User: What surface of the target does this binder cover? The target is an ECF family RNA polymerase sigma subunit from Paraperlucidibaca baekdonensis: MQATRPAQRNRGLQLAMQQYGGAMLATARAITANHADDAVQEAWISVHRAIGGFEARASLKTWLLRITMNCAYNQLRKHKQHLSLDDHDNHTDLFASDGHWQIPIKAWTDDSPEKLLEARAMNECIEHHMAGLPDGQRVTLQLTDFQSVNVESICELLGITPNHYRVLLYRARLSLFKMLDHFQRTGDC
The starting minibinder is: MSDKFIKFLIFFKKALKKVIKELGNDLSEDDYQDIYDVFFDEFNSNDGSVSLDTLADSARKILRR

Structure prediction before any mutation:
């Protein structure tokens, strides 16, 4: 909820920075890793300017992340960069031409927790894996599964259809699934 | 990265393997996405306190629709 007085507004902003600053940085890093800090700084300036007009049609988190996404995209444009939204990737062979799953189930491991389930090591693997994903897959997965940004906002940001969004998200989720299985088997990312 | 998301991924892999083993290899891309979304919502809504059997039942309903 927005504060009604300047002192209450500043306290509310400080609490929001503490609670959502990490999510905003992760969001910006997914879009523009090299300029994420600048995007977040710009986002907080925009938030400070606009907080008095915040409408409760969406959650505070949703509003903050939308501003962050826009600021991160502005950083891409400022530096003449763009995201690759090509839906061709190295995982197109996960399903047969008839659309059915073809990854052998026997290659999956599900019971090697003692070997490789240290949370710090798993987090480092996920971060490394995310950095290596194609841009569209990385942004889509980060915003959907890690940040709970709605489909409409993501499609609007990337200029893609809901069907294209589903393809990108699906491929990102499968790629992460394969990395998890590999890590559990081998200890390697 | 939250430890809860990592626990979800590990749990999802176990549940999905159980379902595919029981029902064969007929899993479409849309089925995978629908199952993932249902498991994700159920796992987070119950703070990770959801049984593999409950999730398997949900997945069977998706695969039979």
């Amino acid at each position: 909820m927005q504060a009604t007085r300047p002192a209450q507004r500043n306290r509310g902003l400080q609490l929001a920075m503490q609670q959502y600053g990490g999510a905003m940085l992760a969001t910006a890093r997914a879009i523009t890793a090299n300029h994420a800090d600048d995007a977040v700084q710009e986002a907080w300036i925009s938030v400070h300017r606009a907080i008095g007009g915040f409408e409760a049609r969406a959650s505070l988190k949703t509003w903050l992340l939308r501003i962050t996404m826009n600021c991160a995209y502005n950083q891409l444009r400022k530096h003449k960069q763009h995201l690759s939204l090509d839906d061709h990737d190295n995982h197109t062979d996960l399903f047969a031409s008839d659309g059915h799953w073809q990854i052998p189930i026997k290659a999956w491991t599900d019971d090697s927790p003692e070997k490789l389930l240290e949370a710090r090591a798993m987090n480092e693997c996920i971060e490394h894996h995310m950095a290596g994903l194609p841009d569209g897959q990385r942004v889509t997965l980060q915003l959907t599964d890690f940040q709970s940004v709605n489909v409409e906002s993501i499609c609007e940001l990337l200029g893609i259809t809901p069907n294209h969004y589903r393809v990108l998200l699906y491929r990102a989720r499968l790629s992460l699934f394969k990395m998890l299985d590999h890590f559990q088997r081998t200890g390697d990312c | 990265m939250s430890d809860k998301f990592i626990k979800f991924l590990i749990f999802f892999k176990k549940a999905l393997k159980k379902v595919i083993k029981e029902l064969g290899n007929d899993l479409s891309e849309d089925d995978y996405q629908d199952i993932y979304d249902v498991f994700f919502d159920e796992f987070n809504s119950n703070d990770g306190s959801v049984s593999l059997d409950t999730l398997a039942d949900s997945a069977r309903k998706i695969l039979r629709r």

Expert: It covers a helical face bearing F146, Y170 and F177, edged by charged D145, R166, R173 and D181, plus the stretch from F95 to W108. Every structure and binding outcome here is a computer prediction, not a measurement. Substitutions are the binder's, and the residues they contact are the target's.

User: In helix 1, I6 touches M122 and I126, and L16 touches W108. In helix 2, D34 and D37 salt-bridge R166 and R173. Is I6->M/L16->E/D34->F/D37->M a help, a hindrance or neither?

Expert: A large predicted hindrance, so the start remains the parent. No reliable pose emerges, but removing the salt bridges and putting charge beside W108 are plausible costs.

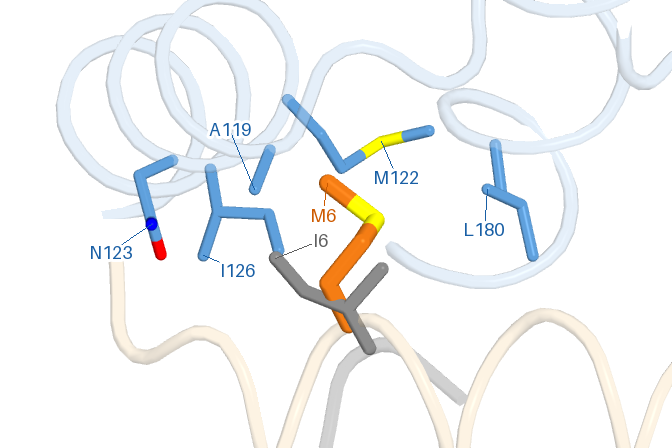
I6->M overlaid on the parent's pose near M122 and I126, with the old side chain gray, the new orange and the target blue. These views use one predicted model apiece and draw its polar contacts as dashes; the description keeps to bonds found in a majority of the models.

User: Helix 1's F12 touches F177. In helix 2, E29 meets F95 and Y170, and Q33 hydrogen-bonds R173. Should I expect F12->M/L16->A/E29->R/Q33->L to boost binding?

Expert: No, expect a steep decline. R29 hydrogen-bonds Y170, but L33 keeps only Y170, M12 loses F177 and A16 loses W108. Uncovering those aromatics probably hurts.

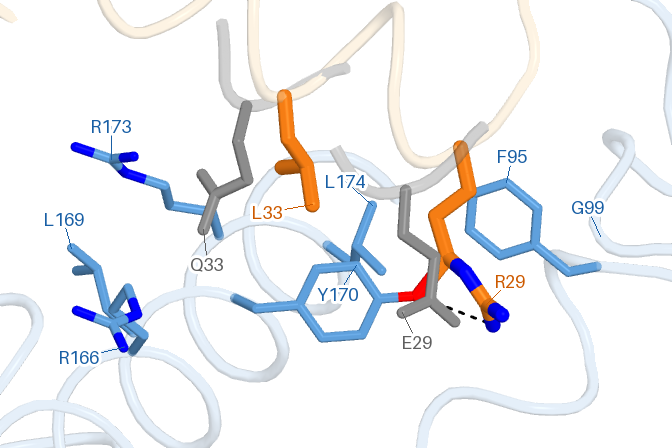
E29->R/Q33->L near F95, R166 and Y170.

User: Helix 2's Y36 hydrogen-bonds D145 and lies against R173. Would E29->W/Q33->I/Y36->W be preferred over the parent?

Expert: No, the parent is predicted to bind better. W36 retains both partners and W29 adds R166 and V167, while I33 loses R173. The cause is unclear.

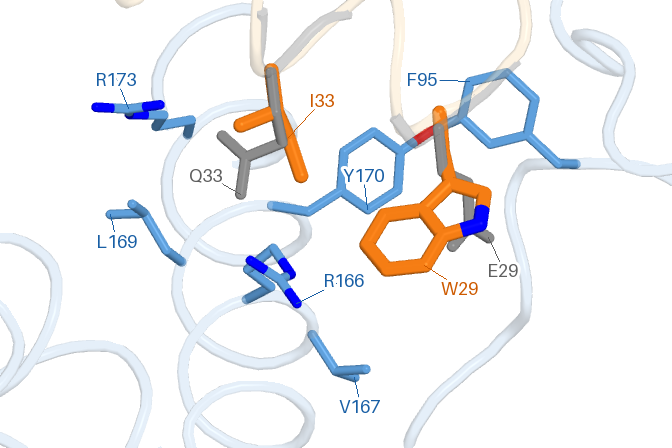
E29->W/Q33->I near F95, R166 and Y170.

User: Helix 1's K13 and K17 salt-bridge D181 and D110, and helix 2's F40 touches D145. What is your verdict on I6->L/K13->S/K17->R/F40->Q?

Expert: A predicted hindrance. L6 leaves I126, S13 leaves D181 and Q40 only grazes D145. R17 takes over D181 but nears R185, which may repel it.

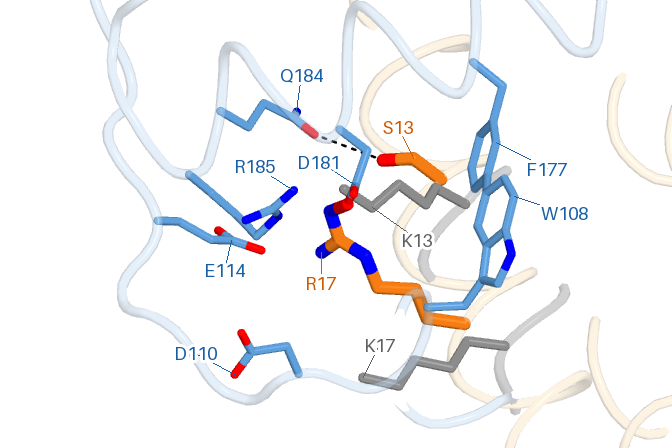
K13->S/K17->R near W108, D181 and R185.

User: Helix 1's F5 touches D145, F146 and L176, and helix 2's Y32 touches W101, Y170 and L174. Should F5->K/Y32->F/Q33->F improve binding?

Expert: No, a decline is likely. F32 reaches F95 and F177, and F33 meets Y170 and L174, but K5 retains only F146. Lysine may suit that largely hydrophobic patch poorly.

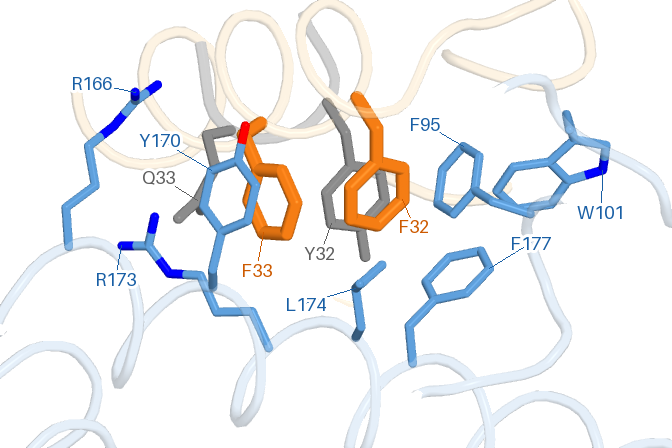
Y32->F/Q33->F near F95, Y170 and F177.

User: Helix 1's I10 touches L117. Would I10->L/Y36->W/F40->L beat the parent?

Expert: No, they are predicted to bind about equally. L10 switches to L180, while W36 and L40 keep their partners, suggesting an even exchange.

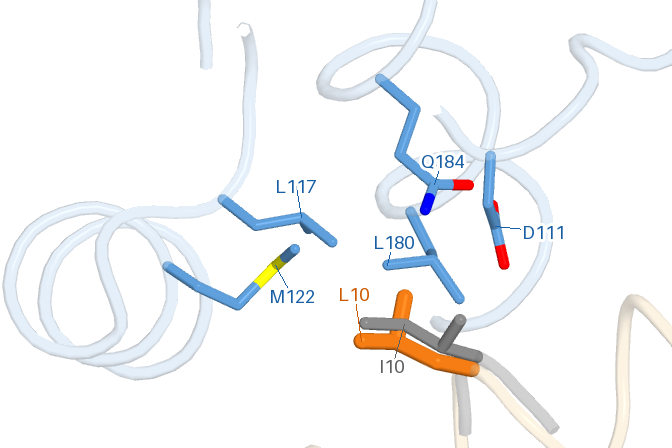
I10->L near L117 and L180.

User: The N-terminal M1 touches N123, I126 and F146, and helix 2's D30 grazes R166. Does M1->E/K13->V/D30->G help or hinder?

Expert: It hinders in the model. E1 and G30 hold no stable contact. V13 touches F177 and L180 but cannot bond to D181 or Q184, a likely cost.

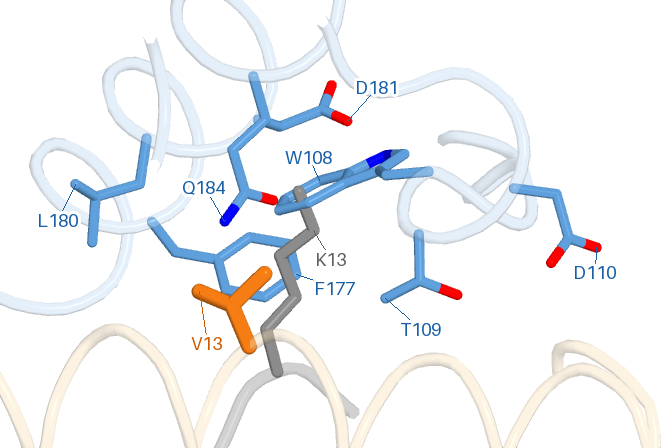
K13->V near F177, D181 and Q184.

User: Y32, Q33 and Y36 line the Y170 and R173 patch. Should I expect a boost from Y32->F/Q33->F/Y36->W?

Expert: Yes, a boost is likely, and this becomes the parent. F32 contacts F95, Y170, R173, L174 and F177; F33 covers R166, L169 and Y170; W36 still hydrogen-bonds D145. The rings probably suit these aromatics and arginine stems. The same phenylalanine pair fares worse alongside K5 and Y36, so context matters.

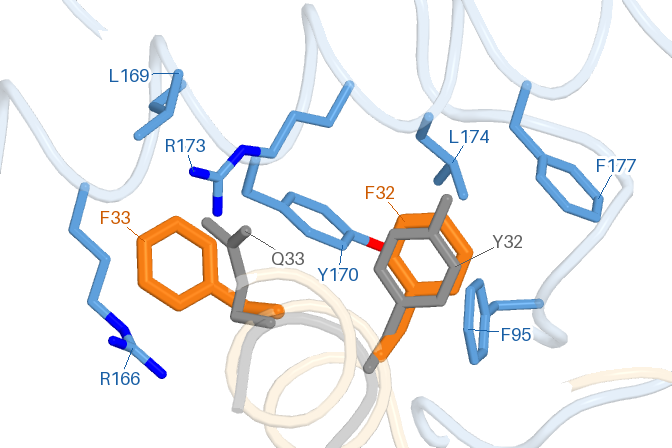
Y32->F/Q33->F near L169, Y170 and F177.

User: Helix 1's L9 touches L176, K13 still pairs with D181, and the loop's N25 and L27 touch W101. Would L9->M/K13->R/N25->Y/L27->E be preferred?

Expert: No, the parent is predicted to bind far better. M9 adds F177 and L180, and R13 keeps D181. However, Y25 only skims W101 and E27 loses the backbone hydrogen bond to it, so the loop is suspect.

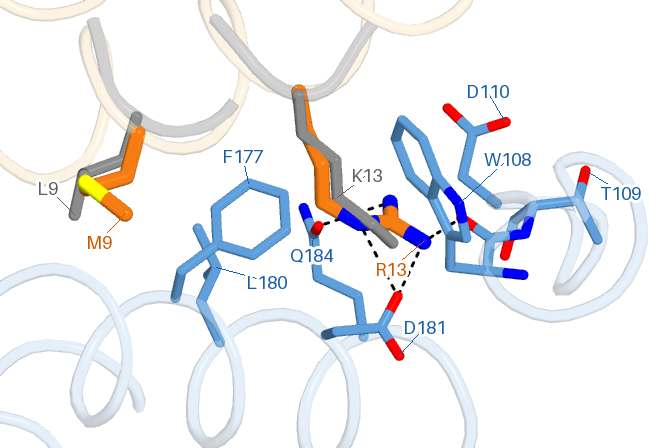
L9->M/K13->R near F177, L180 and D181.

User: K17 now touches I105 and W108, E29 hydrogen-bonds Y170, and F32 reaches F177. Your verdict on K17->A/E29->N/F32->Y/F40->M?

Expert: A large predicted hindrance. M40 keeps D145, but A17 hardly reaches W108, N29 loses Y170, and Y32 loses F95, L174 and F177. The restored hydroxyl may fit that hydrophobic patch badly.

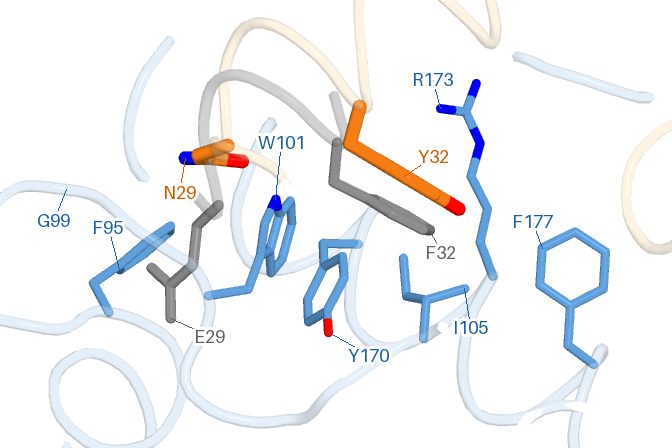
E29->N/F32->Y near F95, Y170 and F177.

User: Helix 1's D3 grazes A119 and N123, F5 reaches L176, and F33 reaches L169. Should D3->N/F5->L/F33->I strengthen binding?

Expert: No, expect a decline. N3 changes little, but L5 keeps only F146 and I33 loses L169. The smaller side chains probably cover too little.

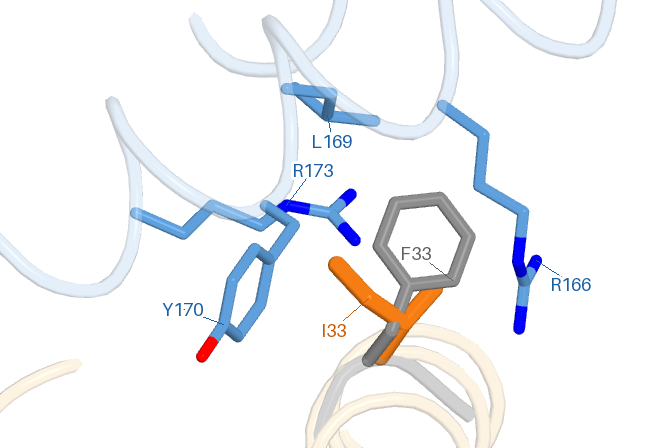
F33->I near R166, L169 and Y170.

User: M1 now lacks a stable partner, K13 and K17 touch W108, and F32 meets Y170. Would M1->L/K13->Y/K17->I/F32->W be favored?

Expert: No, the prediction favors the parent. L1 gains I126 and F146, Y13 hydrogen-bonds D181, and I17 keeps W108. Losing the D181 salt bridge may matter, though W32 also trades Y170 for W101.

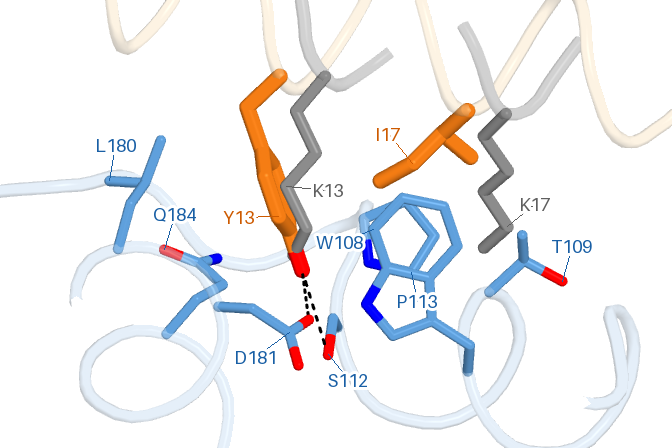
K13->Y/K17->I near W108 and D181.

User: I6 touches M122 and I126, K13 pairs with D181, L16 meets W108 and F177, and the loop's S28 grazes H100. Is I6->K/K13->H/L16->F/S28->T a help or a hindrance?

Expert: A predicted help, making this the parent. K6 salt-bridges E127, and H13 hydrogen-bonds D181 while binder K17 takes over that salt bridge. F16 adds W101, and T28 rests against H100. Charge pairing and aromatic packing may both contribute, but no substitution is isolated.

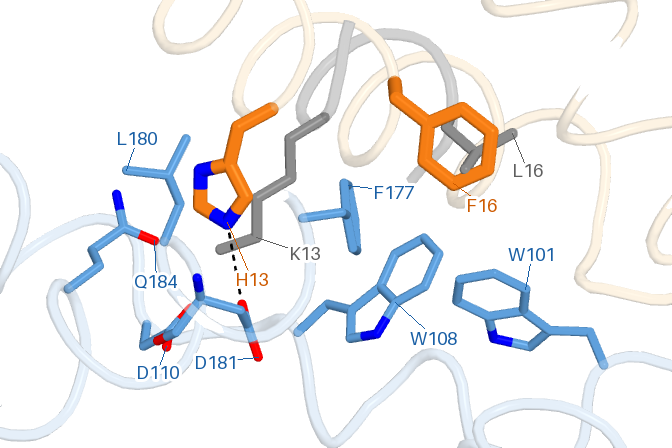
K13->H/L16->F near W101, W108, F177 and D181.

User: N25 now hydrogen-bonds the I103 backbone, L27 lies against W101, and F40 touches D145. Should I expect gains from N25->S/L27->V/F40->L?

Expert: No, expect no change. S25 bonds to H100 instead, and L40 keeps D145. V27 loses its packing but preserves the backbone bond to W101, which may matter more.

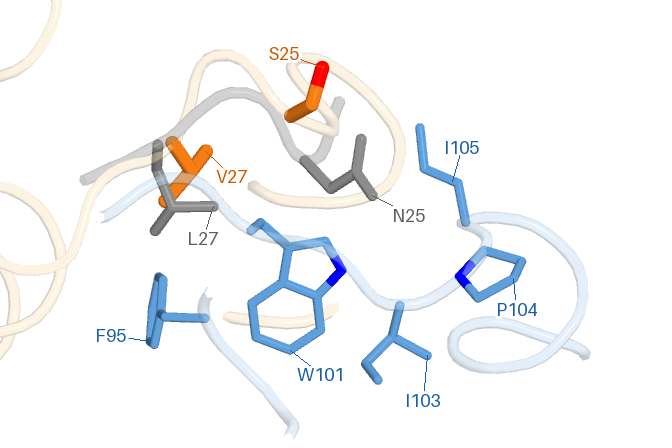
N25->S/L27->V near W101 and I103.

User: K17 pairs with D181, T28 touches H100, and F33 covers L169. Would K17->G/T28->V/F33->Y/F40->L be preferred?

Expert: No, neither is predicted to bind better. G17 loses D181, V28 and L40 keep their partners, and Y33 meets Y170 and L174. The pose shifts, and new contacts from binder K6 and K7 may compensate.

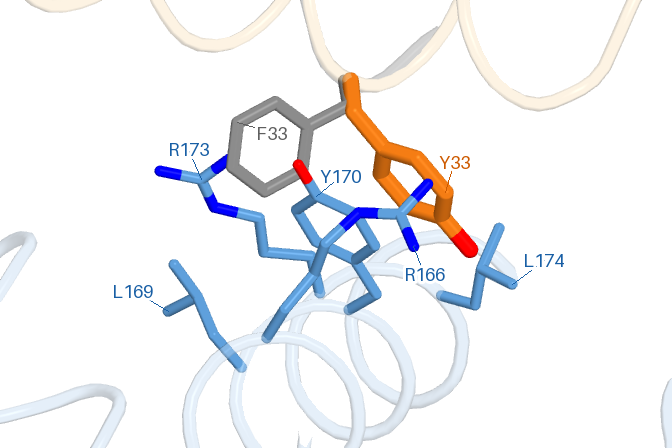
F33->Y near L169, Y170 and L174.

User: M1 touches F146, K6 pairs with E127, and E29 hydrogen-bonds Y170. Your verdict on M1->Y/K6->Y/E29->I?

Expert: A predicted hindrance. Y1 moves to Q147, Y6 only hydrogen-bonds E127, and I29 touches Y170 without bonding to it. Binder contacts with I105, H100 and W101 also slip, perhaps loosening the loop.

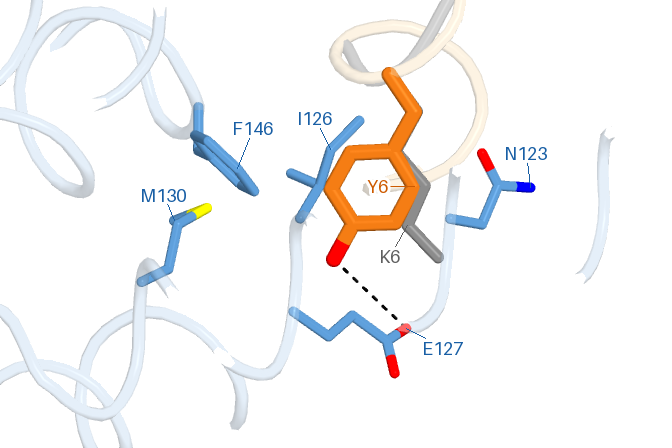
K6->Y near I126, E127 and F146.

User: K6 also touches I126, E29 meets F95, and F33 covers R166. Should K6->V/E29->D/F33->M/F40->L boost binding?

Expert: No, expect no change. V6 touches only M122, D29 loses the Y170 hydrogen bond, M33 adds R173, and L40 keeps D145. The bonds to E127 and Y170 thus seem dispensable here.

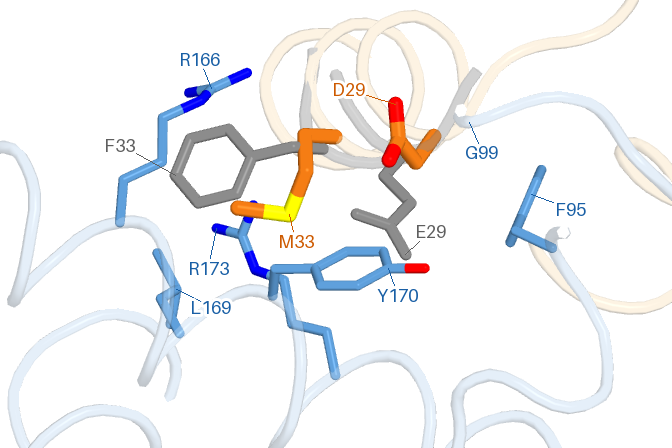
E29->D/F33->M near R166, Y170 and R173.

User: Which design comes out best, and what does this target want?

Expert: The best predicted binder, with a confidently modelled interface, carries I6->K/K13->H/L16->F/S28->T/Y32->F/Q33->F/Y36->W: MSDKFKKFLIFFHKAFKKVIKELGNDLTEDDFFDIWDVFFDEFNSNDGSVSLDTLADSARKILRR

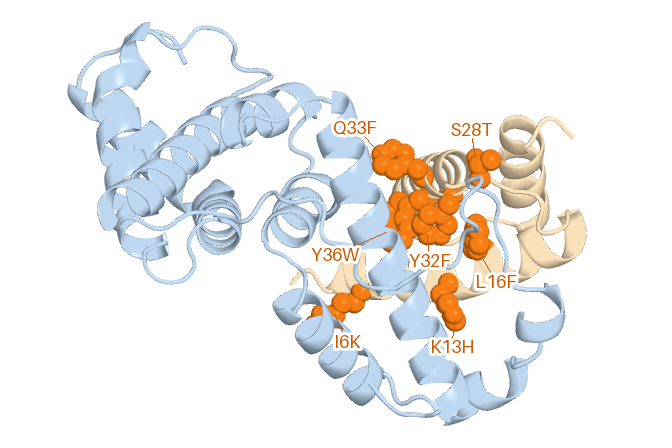
The final complex, with the target pale blue, the binder pale orange and substituted side chains as orange spheres.

The predictions favor phenylalanine at binder position 5 against F146 and L176, at 12 and 16 around F177, W101 and W108, and at 32 between F95 and F177. Position 33 suits an aromatic or methionine over Y170, and 36 a ring that hydrogen-bonds D145. They also favor a hydrogen-bond donor at 13 for D181, acids at 34 and 37 for R166 and R173, and a backbone bond from 27 to W101.

Lysines at 6 and 17 pair with target acids but appear replaceable, and 40 tolerates leucine. Because substitutions come in groups, the warnings are inferences: avoid shrinking the aromatic anchors, putting charge at 5, 16 or 27, or removing the acids that face the arginines.